The target is the molybdopterin synthase sulfur carrier subunit from Rhodococcus.

Target sequence: MVEVRYFAGAKDASGCASETFELPEGSDLTALRAAVLDRHGTALEDVLRVSAFLVGDALTRDLSTTVGDRVDVLPPFAGG

Starting binder, a 69-residue minibinder: SSAERTKEILLEMLGEGGLARKAEPIAERIIAGSAEATEELKRIVRESPDFTDDQKELLIVMIDHLARQ

In silico complex, binder last:
């Protein structure tokens, strides 16, 4: 289970502050992004493209980053 | 560096103008290890009338992350 927390414009676009996804152990941000878009459709596509992600202690835009138990979606404020 | 990248993203979130200019030297002190600078920037964010509570939450997360770099 991976908890995804949405901040600012990502919270507005997703319609929720947080939710969980079931992903295989060792999944990366690419897999998480696909699961998020599968659930929410294209509403989040642009937000996710411009967002940074906080994965544990790593702030990254590198989608090959392995996710842990929680990912924070941190969009720029200009888009939100 | 990871710390400089975090600072750049934080300053972008603070926007253009006086707040970002005020924050930049404080963020540099945070990178240098100043716990006092960390609390100072958090206070500035919390007291700002320009952000929603949700935006303040995000900014606090970023300041804490910068301090851990």
């Amino acid at each position: 289970m991976v908890e995804v927390r949405y901040f600012a414009g990502a919270k507005d676009a997703s319609g929720c502050a947080s939710e969980t996804f079931e992903l295989p152990e060792g999944s990366d941000l690419t897999a998480l992004r696909a699961a998020v878009l599968d659930r929410h459709g294209t509403a989040l596509e642009d937000v996710l493209r411009v967002s940074a992600f906080l994965v544990g202690d790593a702030l990254t835009r590198d989608l090959s980053t392995t996710v842990g138990d929680r990912v924070d979606v941190l969009p720029p404020f200009a888009g939100g | 560096s990871s710390a400089e990248r975090t600072k750049e993203i934080l300053l972008e979130m603070l926007g253009e103008g006086g707040l970002a200019r005020k924050a930049e030297p404080i963020a540099e002190r945070i990178i240098a290890g100043s716990a006092e600078a960390t609390e100072e920037l958090k206070r500035i964010v919390r007291e700002s009338p320009d952000f929603t509570d949700d935006q303040k939450e995000l900014l606090i997360v970023m300041i804490d992350h910068l301090a851990r770099q």

Every structure and binding effect below is a computer prediction, not a measurement.

The first mutant carries L59E. Checked in silico, it looks like a binding downgrade from the starting design. Binder Leu59, in helix 4, rests against Phe77 in a target loop. With glutamate there, the mutant has no reliable docked structure. A likely reason is the cost of moving a carboxylate out of water and against a nonpolar ring. The starting design remains the current lead.

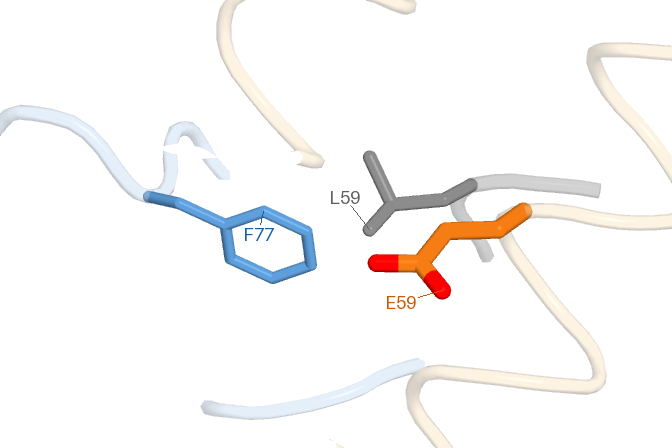
L59E beside target Phe77, with the old side chain in gray, the new one in orange and target residues in blue. Dashes in these pictures mark polar contacts in a single prediction; the text goes by what most predictions agree on, which may be fewer bonds.

Summary for D54E: predicted binding goes down. Binder Asp54, also in helix 4, lies against target Lys11 and forms a salt bridge with it. Glutamate keeps the charge but adds a methylene, and the mutant cannot be placed on the target with confidence. This suggests that the reach of the acid matters as well as its charge. The edit is dropped.

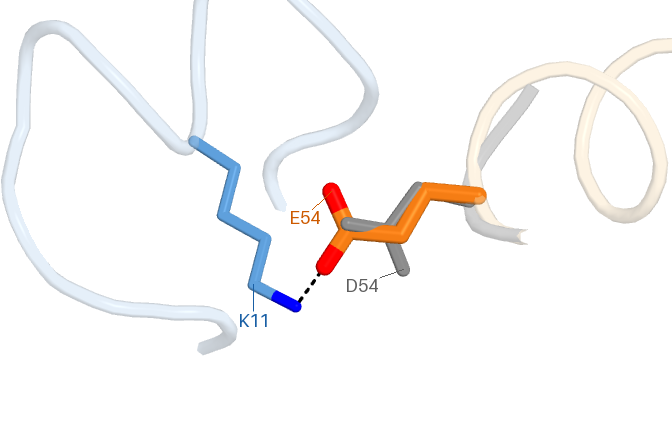
D54E with target Lys11.

In the mutant with M13H, Q55W, L58I and L59A, predicted binding is about as strong as in the current lead. All four original binder residues touch target Phe77. His13, in helix 1, now only grazes the ring, while Trp55 keeps the contact that glutamine made. Ile58 holds on to target Phe7 and Leu74 but loses Phe77, and Ala59 makes no lasting contact.

Elsewhere, binder Asp54 gains contact with target Ala8, binder Met62 reaches target Leu74, and binder His65 hydrogen-bonds to the backbone of target Asp57. These gains may offset the losses. In this combination at least, position 59 can do without its contact, which fits the idea that charge was the trouble with L59E. None of the edits is kept.

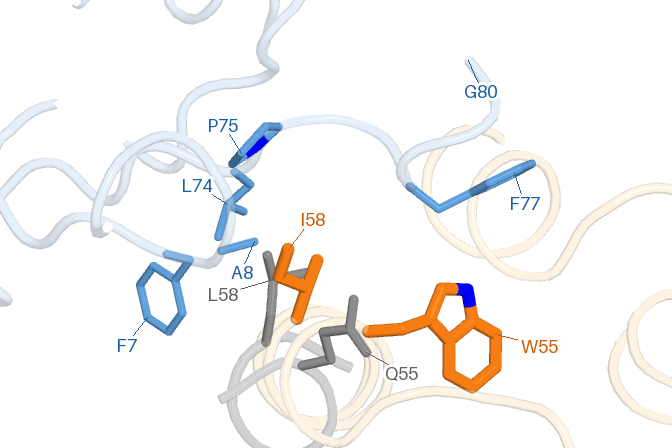
L58I and Q55W among target Phe7, Ala8, Leu74, Pro75 and Phe77.

Between the current lead and the mutant with R5K and F51S, neither is predicted to be the better binder. Binder Arg5, in helix 1, has no stable contact, and lysine only brushes target Leu59. Replacing the binder's loop residue Phe51 with serine gives up an aromatic contact with target Phe77, while binder Met13 picks up target Leu74. The Phe51 contact seems dispensable here, perhaps because Met13 compensates. The current lead stays.

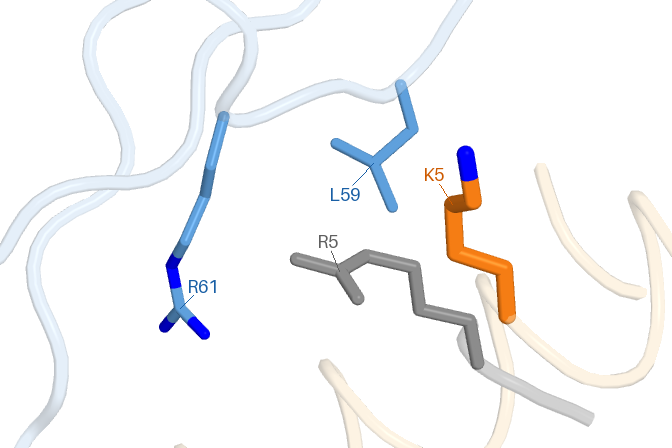
R5K near target Leu59 and Arg61.

With M13G and D54L in place, predicted binding falls. Glycine removes the binder side chain that met target Phe77 and tends to loosen a helix. Leucine cannot form the salt bridge that binder Asp54 made with target Lys11. No dependable binding arrangement emerges, and either edit could be responsible. Both are discarded.

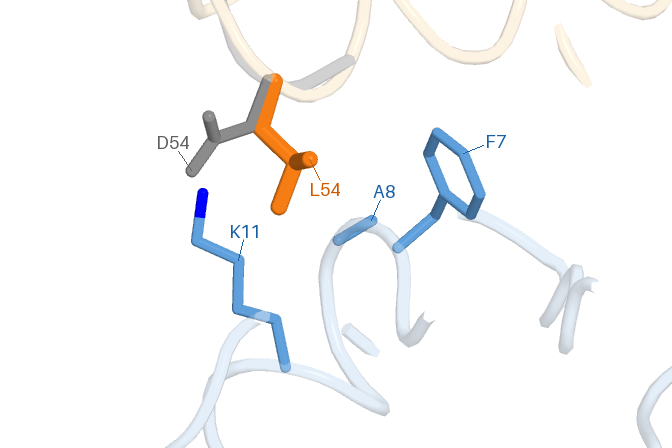
D54L near target Phe7, Ala8 and Lys11, with the mutant laid onto the earlier design's pose.

Checked in silico, S2P with M13F looks like a large binding upgrade. Binder position 2, at the start of helix 1, stays off the target as either serine or proline. At position 13, methionine touched target Phe77, whereas phenylalanine spreads across target Leu74, Pro75, Pro76 and Phe77. A broad, rigid ring suits such a surface, since it can lie against proline rings as well as aliphatic and aromatic side chains.

Binder Met62 also gains target Leu74, and binder Gln69 gains a hydrogen bond to the backbone of target Asp57. The contacts point to M13F as the main cause, though it is not tested apart from S2P. Both edits go into the current lead.

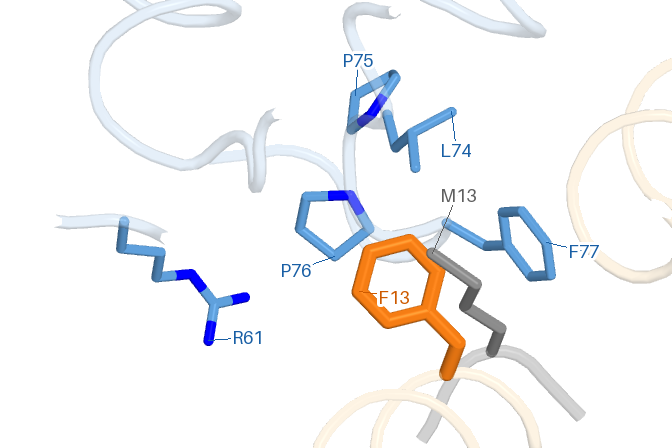
M13F with target Arg61, Leu74, Pro75, Pro76 and Phe77.

Summary for I9R with L59V: predicted binding goes sharply down. In the current lead, binder Ile9 in helix 1 sits against target Leu59, and binder Leu59 against target Phe77. The mutant yields no trustworthy complex. Arginine brings a long, charged side chain to a hydrophobic contact, and valine is shorter than leucine and less at home in a helix. Their shares of the loss cannot be separated, and neither is kept.

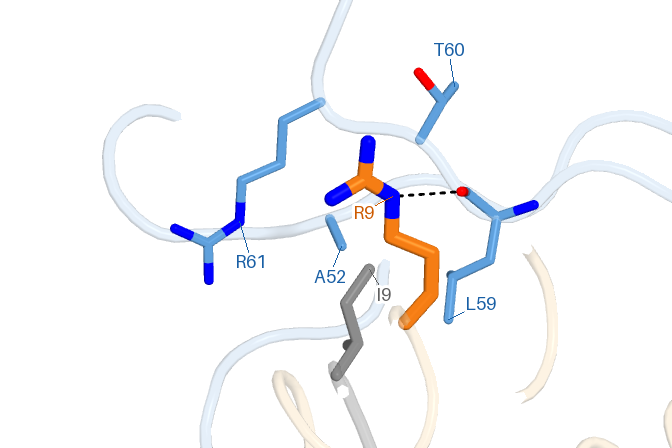
I9R near target Ala52, Leu59, Thr60 and Arg61.

In the mutant with D54E and L58F, predicted binding is much weaker than in the current lead. Binder Asp54 pairs with target Lys11 but also lies near the like charge of target Asp12, which a longer acid might approach more closely. Binder Leu58 fits among target Phe7, Leu74 and Phe77, where a phenyl ring may be too bulky. The mutant's position on the target is uncertain. D54E already did harm alone on the starting design, so the drop says little about L58F itself. Both edits are dropped.

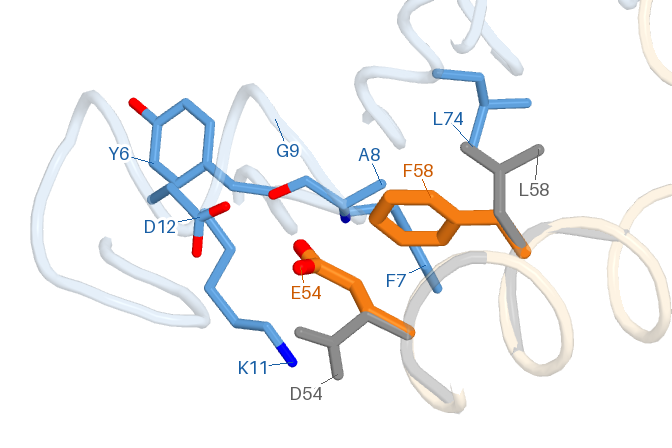
L58F and D54E near target Phe7, Lys11, Asp12 and Leu74, with the mutant laid onto the earlier design's pose.

Between the current lead and the mutant with R5M and L59V, the predicted better binder is the current lead, by a wide margin. Binder Arg5 only skims target Leu59, and Met5 settles against target Thr60 instead. Binder Val59 still touches target Phe77, so the contacts do not explain a loss this large. Valine at 59 has now appeared in two much poorer mutants. Its branched shape may sit badly in helix 4, but it has had a partner edit each time. The current lead is unchanged.

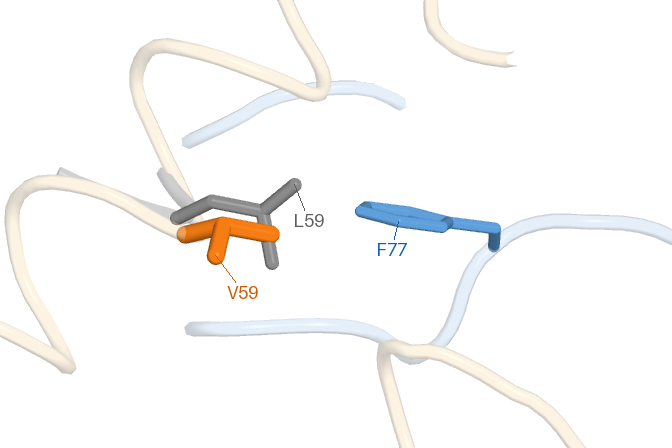
L59V beside target Phe77.

With H65N in place, predicted binding rises. Binder His65, in helix 4, contacts target Leu54, Asp57 and Ala58 and hydrogen-bonds to the Asp57 backbone. Asparagine keeps that hydrogen bond and the Leu54 contact while giving up the remaining packing. Binder Arg68 also regains the salt bridge with target Asp57 that it had in the starting design. The smaller amide probably serves the backbone just as well and lets the charged pair come together. H65N joins the current lead.

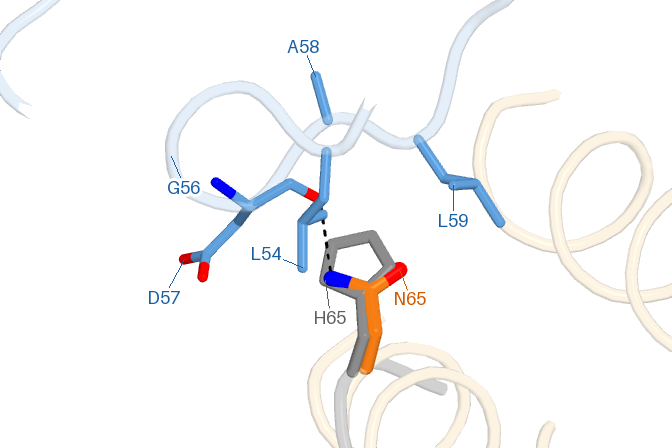
H65N with target Leu54, Gly56, Asp57, Ala58 and Leu59.

Checked in silico, T6L looks like a large binding downgrade. Binder Thr6, in helix 1, lies against target Leu59, and leucine does the same, so the contacts offer no clear cause. The larger side chain may crowd the site or disturb how helix 1 fits against the rest of the binder. Extra hydrophobic bulk beside a target leucine is evidently not enough to improve the prediction. Thr6 stays.

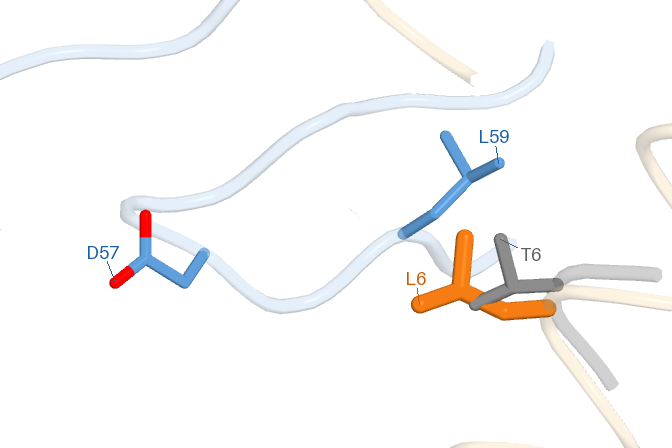
T6L near target Asp57 and Leu59.

Summary for E47N: predicted binding shows no real change. Binder position 47 is in helix 3 and makes no sustained contact with the target as glutamate or as asparagine. Removing a charge away from the interface appears to matter little, and the edit is not adopted on its own.

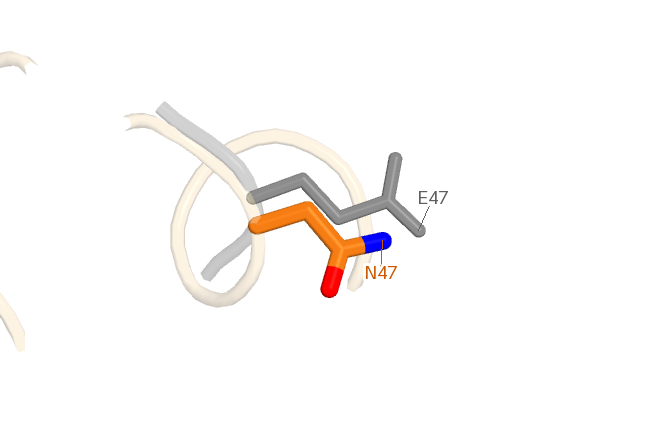
E47N, with no target residue close enough to be drawn.

In the mutant with G15E, E16P, I44L and E47N, predicted binding is stronger than in the current lead. None of the four original binder residues has a steady hold on the target. After the edits, Pro16 in helix 1 lightly touches target Phe77, while Glu15 and the helix 3 residues Leu44 and Asn47 remain out of contact.

So faint a touch hardly explains the gain. Replacing a flexible glycine and adding a rigid proline could steady the end of helix 1 near binder Phe13, and leucine generally favors a helix more than isoleucine does. E47N was neutral alone, but no single edit can be credited. All four enter the current lead.

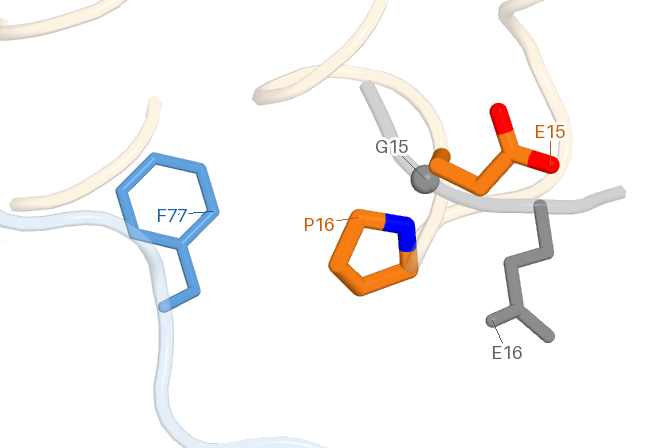
E16P and G15E near target Phe77, with the old binder laid onto the new pose.

Between the current lead and the V61I mutant, the current lead is predicted to bind far better. Binder Val61, in helix 4, meets target Phe7, a strand residue. Isoleucine keeps that contact and adds just one carbon. The contacts alone do not account for the drop, but it suggests a snug fit with no spare room. Val61 is retained.

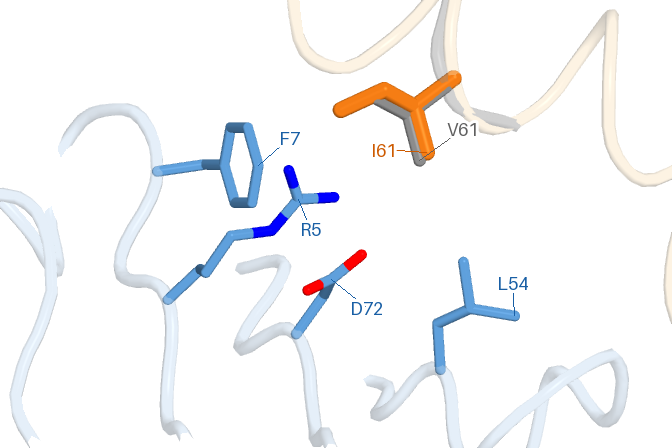
V61I among target Arg5, Phe7, Leu54 and Asp72.

With F51L and Q69R in place, predicted binding falls steeply. Binder Leu51 still touches target Phe77, as phenylalanine did. At the binder's C-terminus, Arg69 keeps the hydrogen bond that glutamine made to the backbone of target Asp57. With the same partners before and after, the loss is unexplained. Serine at 51 was tolerated in an earlier mutant, so the missing aromatic ring is not an obvious culprit. Neither edit is kept.

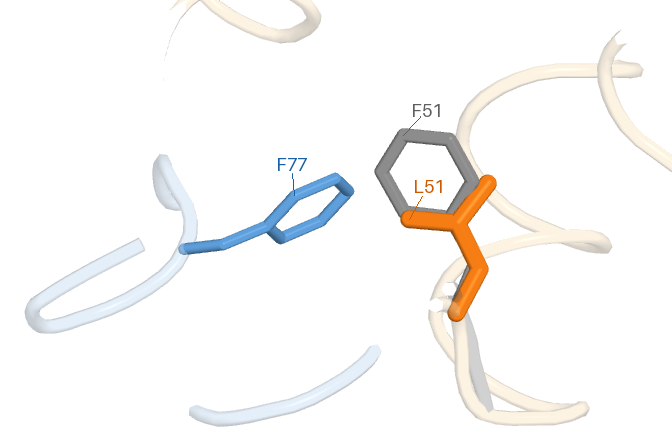
F51L beside target Phe77.

Checked in silico, the mutant with R5Y, F13L, E57I and R68E looks like a large binding downgrade. Binder Arg5 had only a glancing contact with target Leu59, but the other edits replace well-engaged residues. Leucine at 13 lacks the ring that covers target Ala52, Leu74, Pro75, Pro76 and Phe77. Isoleucine at 57 replaces a glutamate that lies along target Phe7. Glutamate at 68 puts an acid where arginine paired with target Asp57.

No credible docked structure results. The lost ring and the reversed charge are plausible causes, though neither is isolated, and all four edits are discarded.

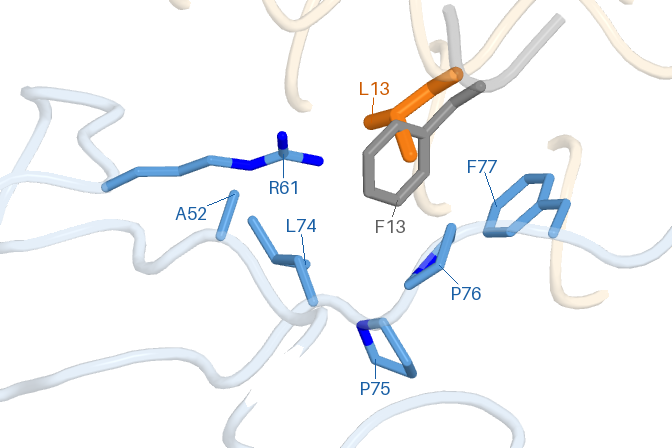
F13L with target Ala52, Arg61, Leu74, Pro75, Pro76 and Phe77.

The best design overall is the current lead, carrying S2P, M13F, G15E, E16P, I44L, E47N and H65N. It is predicted to bind far better than the starting design, and its interface is modelled with confidence.

Final sequence: SPAERTKEILLEFLEPGGLARKAEPIAERIIAGSAEATEELKRLVRNSPDFTDDQKELLIVMIDNLARQ

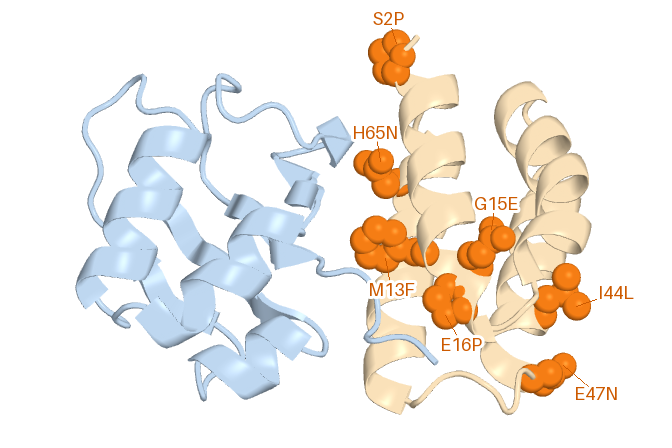
The whole final complex, with the target in pale blue, the binder in pale orange and the side chains that differ from the start as orange spheres.

Against this target, the predictions favor close-fitting, largely nonpolar contacts from binder helices 1 and 4. Phenylalanine at binder position 13 covers target Ala52 and the stretch from Leu74 to Phe77, and binder Phe51, Gln55, Leu58 and Leu59 also gather around Phe77. Target Phe7 takes binder Leu58, the compact Val61 and the side chain of Glu57. Target Leu59 takes a small threonine at binder position 6, along with hydrophobic Ile9 and Met62.

Among the polar contacts, the predictions favor a short acid at binder position 54 for target Lys11 and a small amide at 65 for the backbone of target Asp57. That target residue also pairs with binder Arg68 and hydrogen-bonds to binder Gln69. Binder Glu12 forms a salt bridge with target Arg61, though no mutant tests it.

The clearest things to avoid, each predicted to weaken binding as a single edit, are glutamate at binder positions 54 or 59, leucine at 6 and isoleucine at 61. Combined edits also cast doubt on arginine at 9, glycine or leucine at 13, valine at 59 and an acid at 68.